# Mutating a nanobody against a chorismate-binding protein

Our target was a chorismate-binding protein from Gammaproteobacteria: SLPRRRRDKALRTEALAGTVANHPDDKQAQQLGEWLMADDKNQRENMLVVEDICQRLQADTRTLDVLPPQVLRLRKVQHLRRCIWTSLNKAD

We started from this nanobody: QVQLQESGGGLVQAGGSLRLSCTASGRTLKYSYMGWFRQAPGKEREFVATVNWNGDSTDYADSVKGRFTISRDNAKNTVYLQMNSLKPEDTAVYYCAAGWTTRPRLPGAMHYWGQGTQVTVSS

Predicted structure:
Amino acid sequence: SLPRRRRDKALRTEALAGTVANHPDDKQAQQLGEWLMADDKNQRENMLVVEDICQRLQADTRTLDVLPPQVLRLRKVQHLRRCIWTSLNKAD
Amino acid sequence: QVQLQESGGGLVQAGGSLRLSCTASGRTLKYSYMGWFRQAPGKEREFVATVNWNGDSTDYADSVKGRFTISRDNAKNTVYLQMNSLKPEDTAVYYCAAGWTTRPRLPGAMHYWGQGTQVTVSS
Repeated sequence: SLPRRRRDKALRTEALAGTVANHPDDKQAQQLGEWLMADDKNQRENMLVVEDICQRLQADTRTLDVLPPQVLRLRKVQHLRRCIWTSLNKAD
Repeated sequence: QVQLQESGGGLVQAGGSLRLSCTASGRTLKYSYMGWFRQAPGKEREFVATVNWNGDSTDYADSVKGRFTISRDNAKNTVYLQMNSLKPEDTAVYYCAAGWTTRPRLPGAMHYWGQGTQVTVSS
């Protein structure tokens, strides 16, 4: 993450949760990722991480934007990823 | 697991009032918008009203401004919609929604939805 002082008005983080295997064949990997996107259990697991992050944000958080999930493909697994953008109260 | 439950719907004569409530169970949705959408038969779900976590940002559909008031009680995890001067065109299923978004007018930006409560306004 970026230095906190230089980004006092905005923070960016992410929820990584919900997991399926990767696959060396790109078409099979894509089918697994599509299944992950549609799976209610994995989506709920990802949203629980979002909820935990939101509970821990600073009290001066002004806005919070939780973006739609995307599939993040790693070497051996794929995860649901939701980017989380925040802004803080304006101060001079 | 967060669940939203609406209450307060019913049948009312035109010109009357109703107060809808929606309670979030499971956990407090800090920094979220909570709000109301409605859907009449054969129509798309449309935005009605929203309020942010702190209560200092509210927004209303033009068709309900001046008649409807939204408020939020975080101690009870509840959002309210006071509906005054009701018209037959307000007849719809009213849905509570909550989400972490900068675009709370959009149904697609909401993360949790209630089951809906019927409001019927007779002429």

Let's begin with the site. On the target, a helical stretch from Arg44 to Gln58 offered nonpolar Met47, Val50 and Cys54 alongside acidic Glu51 and Asp52. Next to it ran a strand, Thr63 to Val66, with backbone groups available for hydrogen bonding. The binder's CDR1 loop lay mainly against the helix, while CDR3 spanned helix and strand.

Every structure and outcome here was computed, with predictions standing in for laboratory measurements. Each step was made from, and compared with, the best design so far, which we'll call the baseline. Numbering runs sequentially along each chain and follows no antibody scheme.

## Y31A

In CDR1, Tyr31 hydrogen-bonded to the target's backbone at Leu57 and Gln58 and rested against Thr61 and Leu64. Y31A was predicted to favor complex formation, and it became the baseline. Ala31 kept only the Leu64 contact, while binder Tyr112 gained packing against target Glu51. Perhaps the tyrosine's hydrogen bonds had held the loop in a less favorable position.

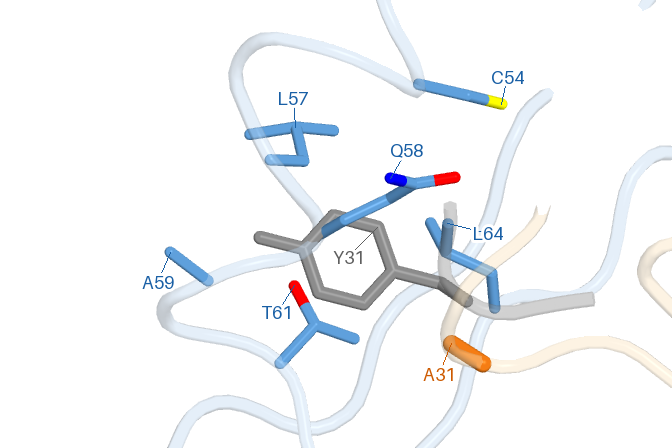
Y31A beside target Leu57, Gln58, Thr61 and Leu64, with the old side chain gray, the new one orange and target residues blue. These views use one predicted model apiece and draw its polar contacts as dashes; the discussion ignores those that don't recur across predictions.

## H111L+Y112M

In CDR3, His111 and Tyr112 both touched target Met47. The histidine also hydrogen-bonded to the Val66 backbone, and the tyrosine to Glu51. H111L+Y112M left the nanobody a far weaker predicted binder, so we kept the baseline. Leu111 lay against target Met47 and Arg82, Met112 found no lasting contact, and binder Trp100 lost packing against Val50 and Val66. Losing both side-chain hydrogen bonds probably contributed.

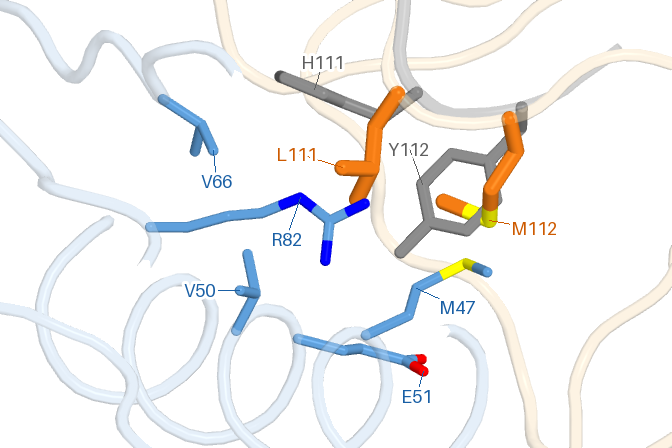
H111L+Y112M with target Met47, Glu51, Val66 and Arg82.

## H111L+Y112K

This step replaced the same pair, which met target Met47, Glu51 and Val66. With H111L+Y112K, modelled binding weakened sharply, and the baseline stood. The binder could not be placed reliably, so we had no new contacts to interpret.

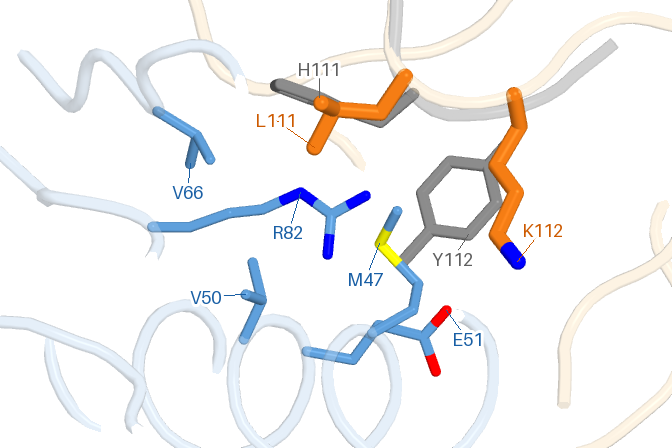
H111L+Y112K with target Met47, Glu51, Val66 and Arg82.

## W100M+H111W

Binder Trp100 sat among target Val50, Glu51, Cys54, Leu64 and Val66, and paired with the Val66 backbone, which His111 also reached. For the W100M+H111W variant, expected binding was far weaker than the baseline's, and we dropped it. No dependable pose emerged. Removing the broad ring that bridged helix and strand may have hurt, as may the added bulk at 111.

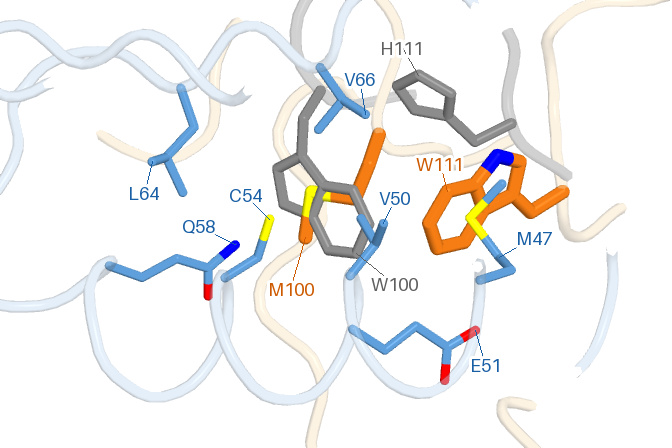
W100M+H111W among target Met47, Val50, Cys54, Leu64 and Val66.

## T102K+Y112S

Binder Thr102 hydrogen-bonded to target Asp65, while Tyr112 engaged Met47 and Glu51. Given T102K+Y112S, the nanobody was predicted to bind much worse, and neither mutation was kept. Its placement was uncertain, but serine was probably too short to do the tyrosine's job.

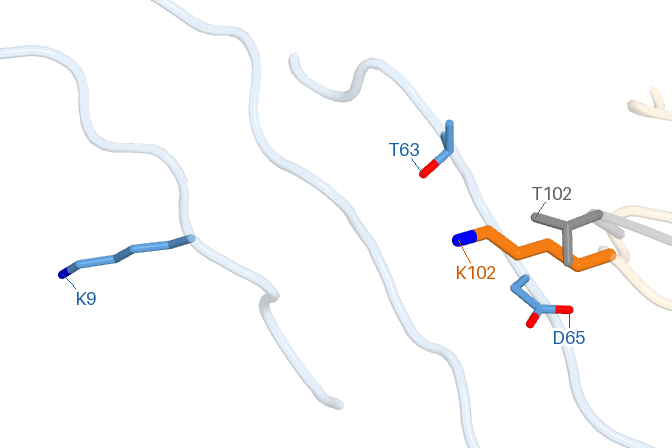
T102K near target Lys9, Thr63 and Asp65.

## W100Q+Y112R

Here two aromatic residues changed: Trp100, on the target's nonpolar patch, and Tyr112, over Met47 and Glu51. W100Q+Y112R strongly disfavored complex formation in the prediction, leaving the baseline in place. The pose was too uncertain to read, though flexible polar side chains would plausibly cover that surface poorly.

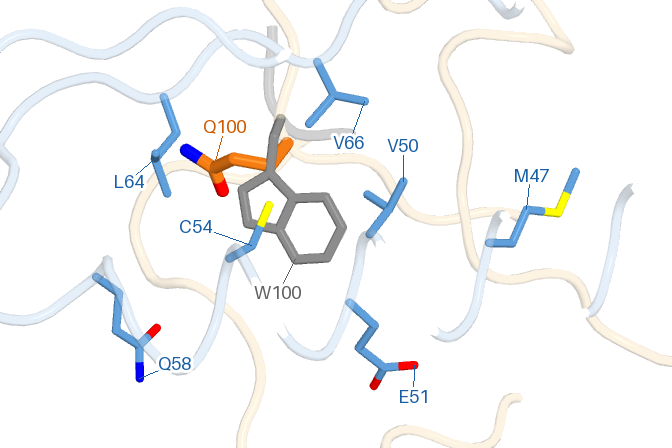
W100Q among target Val50, Cys54, Leu64 and Val66.

## R27G+A31R

Back in CDR1, Arg27 formed salt bridges with target Glu51 and Asp52, and Ala31 touched Leu64. R27G+A31R left us a weaker predicted binder, which we set aside. Gly27 only grazed Glu51, while Arg31 restored the hydrogen bonds to the target's Leu57 and Gln58 backbone. The lost salt bridges were a plausible cause, although the two mutations weren't separated.

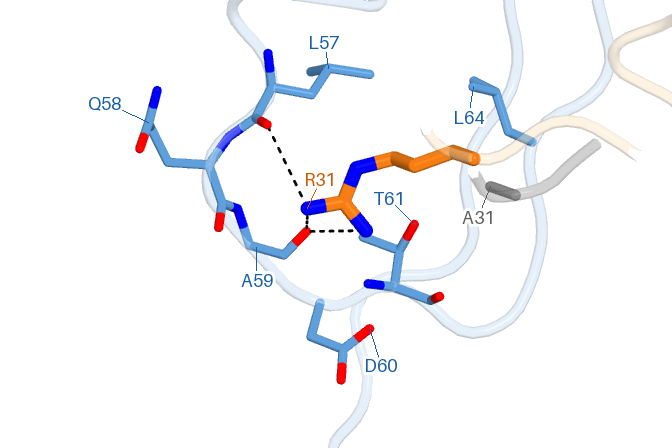
A31R beside target Leu57, Gln58 and Leu64.

## T28D+T101P

Both binder threonines hydrogen-bonded through their backbones, Thr28 to target Gln55 and Gln58, and Thr101 to Leu64. With T28D+T101P, computed binding fell steeply, and the baseline stayed. There was no trustworthy pose. Proline lacks an amide hydrogen and may have disrupted the strand pairing, while aspartate added negative charge near an acidic helix.

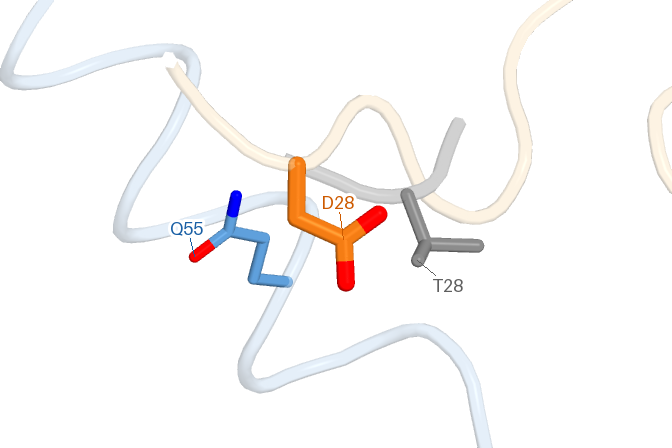
T28D next to target Gln55.

## R27K+T102I

Binder Arg27 bridged target Glu51 and Asp52, and Thr102 hydrogen-bonded to Asp65. For R27K+T102I, expected binding was on par with the baseline's, and we didn't adopt it. Lys27 merely brushed Glu51, and Ile102 leaned on Asp65 without the hydrogen bond. Apparently those particular bonds were dispensable here, perhaps helped by lysine preserving the positive charge.

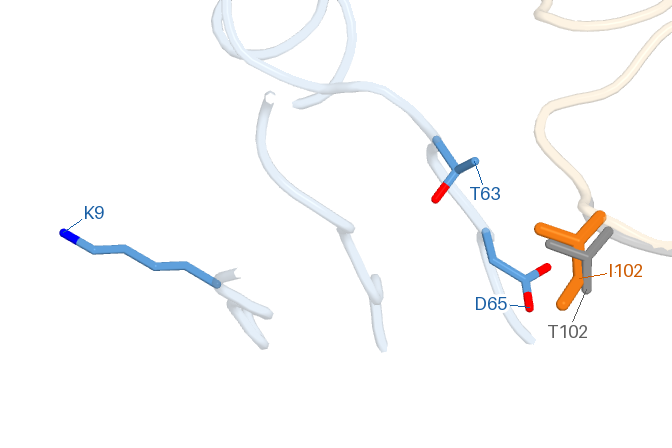
T102I near target Lys9, Thr63 and Asp65.

## K30L

Binder Lys30 lay against target Gln58 and made a backbone hydrogen bond to it. Given K30L, the nanobody was predicted to bind about as well, so the baseline kept its lysine. Leu30 retained the hydrogen bond but lost the packing, suggesting that this packing contributed little.

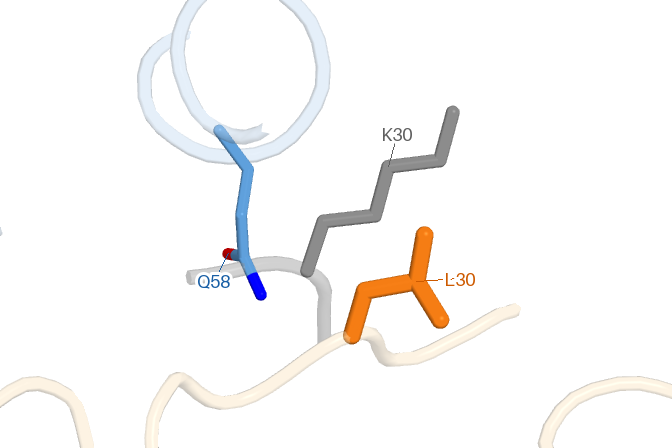
K30L by target Gln58, with the old binder laid onto the new pose.

## T101R

Binder Thr101 paired backbone to backbone with target Leu64. T101R was predicted to disfavor complex formation strongly, and we discarded it. Arg101 gained a salt bridge to target Asp65 and touched Leu67, but the Leu64 pairing vanished, as did binder His111's hydrogen bond to Val66. A new salt bridge seemingly couldn't repay a disturbed grip on the strand.

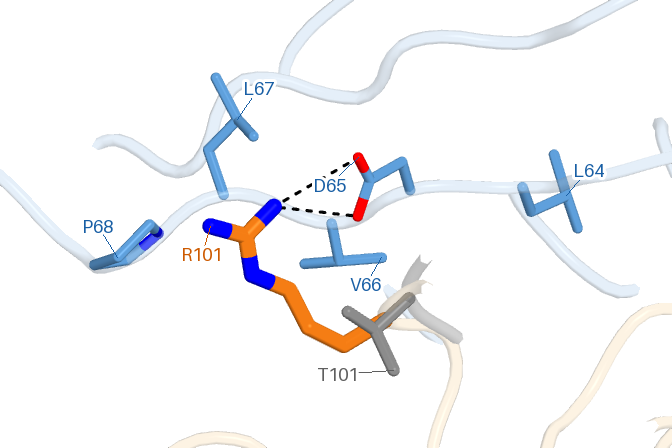
T101R along target Leu64, Asp65, Val66 and Leu67.

## A31F+M110L

Binder Ala31 touched target Leu64, whereas Met110 had no consistent target contact. A31F+M110L left the nanobody a stronger predicted binder and became the baseline. Neither new side chain held on to the target, so their own contacts didn't explain the gain. Elsewhere, binder Gln1 and Arg27 gained hydrogen bonds to target Arg44 and Gln55, respectively, and binder Leu29 reached Glu51. The loops may have settled differently.

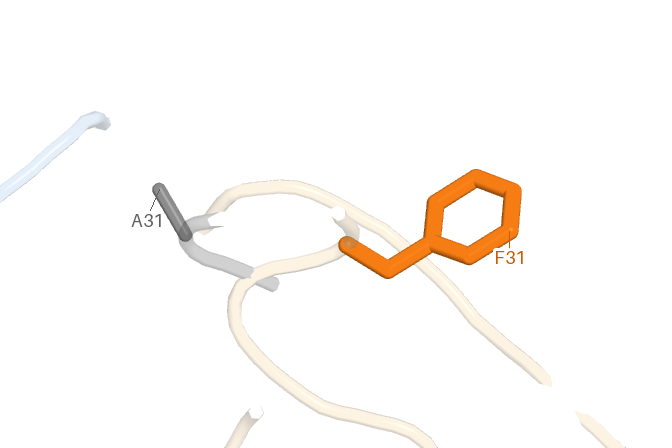
A31F, with the old binder laid onto the new pose and no target residue close enough to draw.

## L29I+T101Y

Binder Leu29 now rested on target Glu51, and Thr101 still paired with Leu64. With L29I+T101Y, modelled binding weakened greatly, and we kept the baseline. Ile29 shifted to target Gln55 and Gln58. Tyr101 touched Leu67 but lost the backbone pairing, and binder Thr102 lost its hydrogen bond to Asp65. The resemblance to T101R suggested trouble along the strand again.

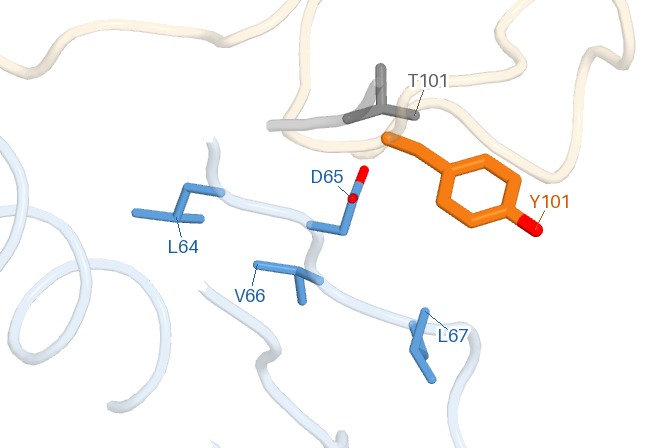
T101Y along target Leu64, Asp65, Val66 and Leu67.

## K30R+H111Q

Binder Lys30 touched target Gln58, while His111 met Met47 and Val66 and hydrogen-bonded to the latter's backbone. For K30R+H111Q, expected binding was stronger than the baseline's, and we carried both forward. Arg30 and Gln111 reproduced the old contacts, leaving the gain unexplained. Notice, though, that glutamine's amide preserved a hydrogen bond that leucine couldn't offer.

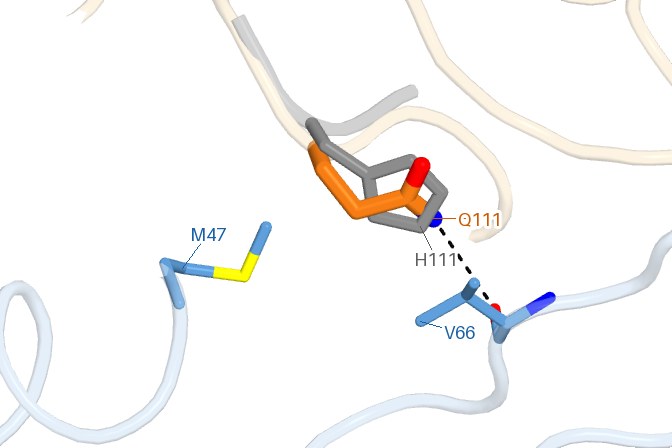
H111Q with target Met47 and Val66.

## G108H+Y112K

Binder Gly108 skimmed target Pro68, and Tyr112 covered Met47 and Glu51, hydrogen-bonding to the latter. Given G108H+Y112K, the nanobody was predicted to bind worse, and the baseline stood. His108 still only skimmed Pro68. Lys112 formed a salt bridge with Glu51 but left Met47, suggesting that charge was an incomplete substitute for the ring.

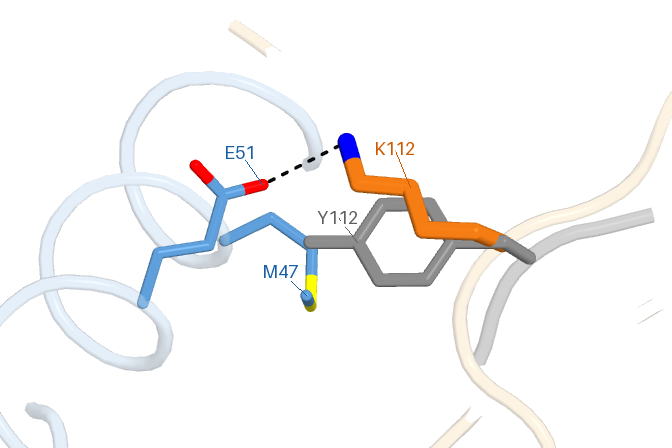
Y112K with target Met47 and Glu51.

## Y112N

This time Tyr112, still against target Met47 and Glu51, changed alone. Y112N heavily disfavored complex formation in the prediction and wasn't kept. Asn112 made no stable contact, and binder Trp100 lost touch with target Val50. The tyrosine probably supplied both reach and support for the neighboring packing.

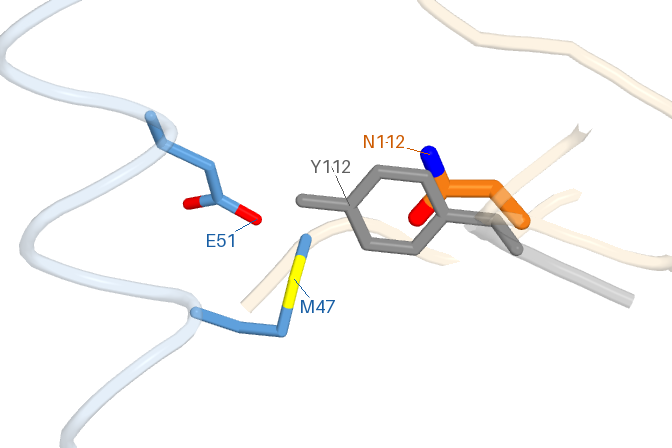
Y112N with target Met47 and Glu51.

## R27F

Binder Arg27 held salt bridges to target Glu51 and Asp52 and a hydrogen bond to Gln55. R27F left a weaker predicted binder, so arginine stayed. Phe27 lay against Glu51 with none of those polar bonds. Together with the glycine and lysine variants, this suggested a preference for positive charge here.

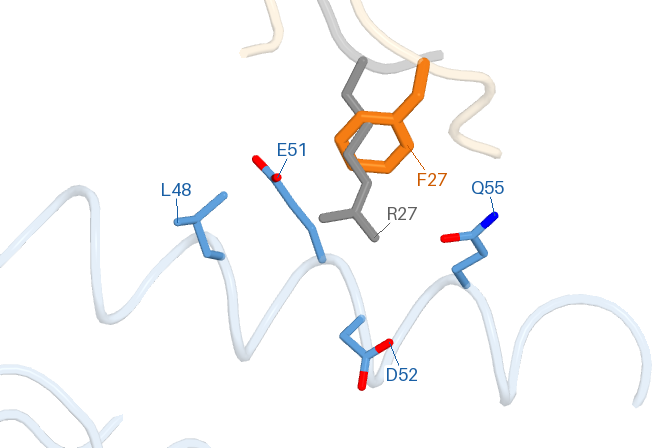
R27F beside target Leu48, Glu51, Asp52 and Gln55.

## L29K+T101G

Binder Leu29 contacted target Glu51 and Gln55, and Thr101 paired with Leu64. With L29K+T101G, computed binding dropped sharply, and the baseline remained. No reliable arrangement emerged. Glycine may have made the pairing segment too flexible, though the lysine could also have been responsible.

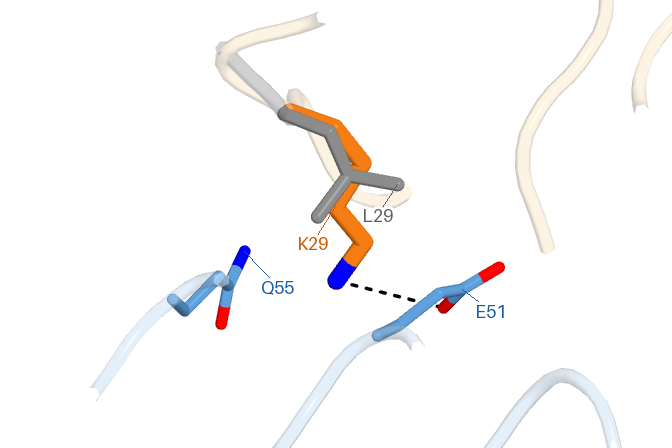
L29K near target Glu51 and Gln55.

## S32D+A109L

Binder Ser32 and Ala109 made only glancing contact with target Leu64 and Val66, respectively. For S32D+A109L, expected binding was about level with the baseline's, and we didn't take it forward. Asp32 hydrogen-bonded to target Gln58, as did binder Arg30's backbone, and Leu109 reached Pro68. These extra contacts apparently brought no net benefit.

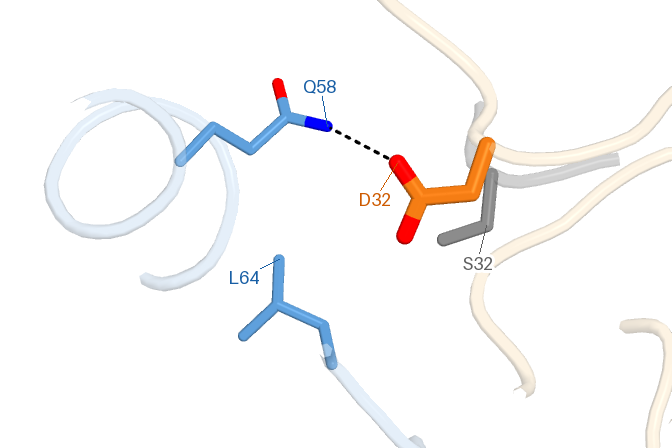
S32D near target Gln58 and Leu64.

## K30R+Y31F+M110L+H111Q

The best design overall carried these four mutations and was predicted to bind far better than the start, with a confidently modelled interface.

Here is its sequence: QVQLQESGGGLVQAGGSLRLSCTASGRTLRFSYMGWFRQAPGKEREFVATVNWNGDSTDYADSVKGRFTISRDNAKNTVYLQMNSLKPEDTAVYYCAAGWTTRPRLPGALQYWGQGTQVTVSS

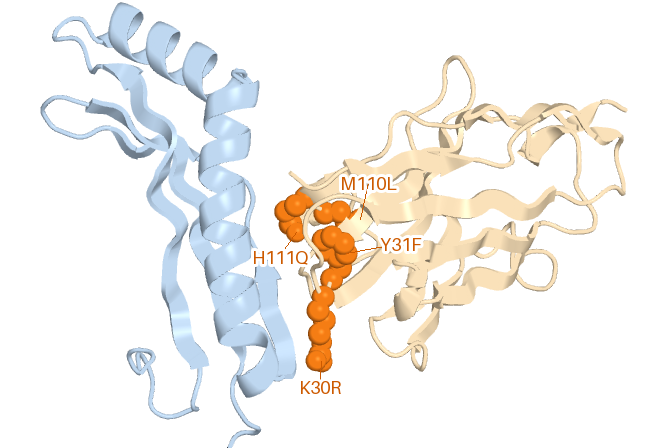
The whole final complex, with the target pale blue, the binder pale orange and side chains that differ from the start as orange spheres.

So what did this target want? In CDR3, the predictions favored tryptophan at 100 on the nonpolar patch, although it was never mutated alone. They favored threonine at 101, with its backbone paired to target Leu64, a hydrogen-bond donor such as glutamine at 111, and tyrosine at 112 spanning target Met47 and Glu51. In CDR1, they favored a positive side chain at 27, facing the acidic helix, and alanine or phenylalanine over tyrosine at 31, with phenylalanine tested only alongside M110L.

Binder positions 30, 32, 102 and 109 appeared more forgiving. The changes to avoid, by these predictions, were removing the rings at 100 or 112, neutralizing 27, and trading the backbone pairing at 101 for new side-chain contacts.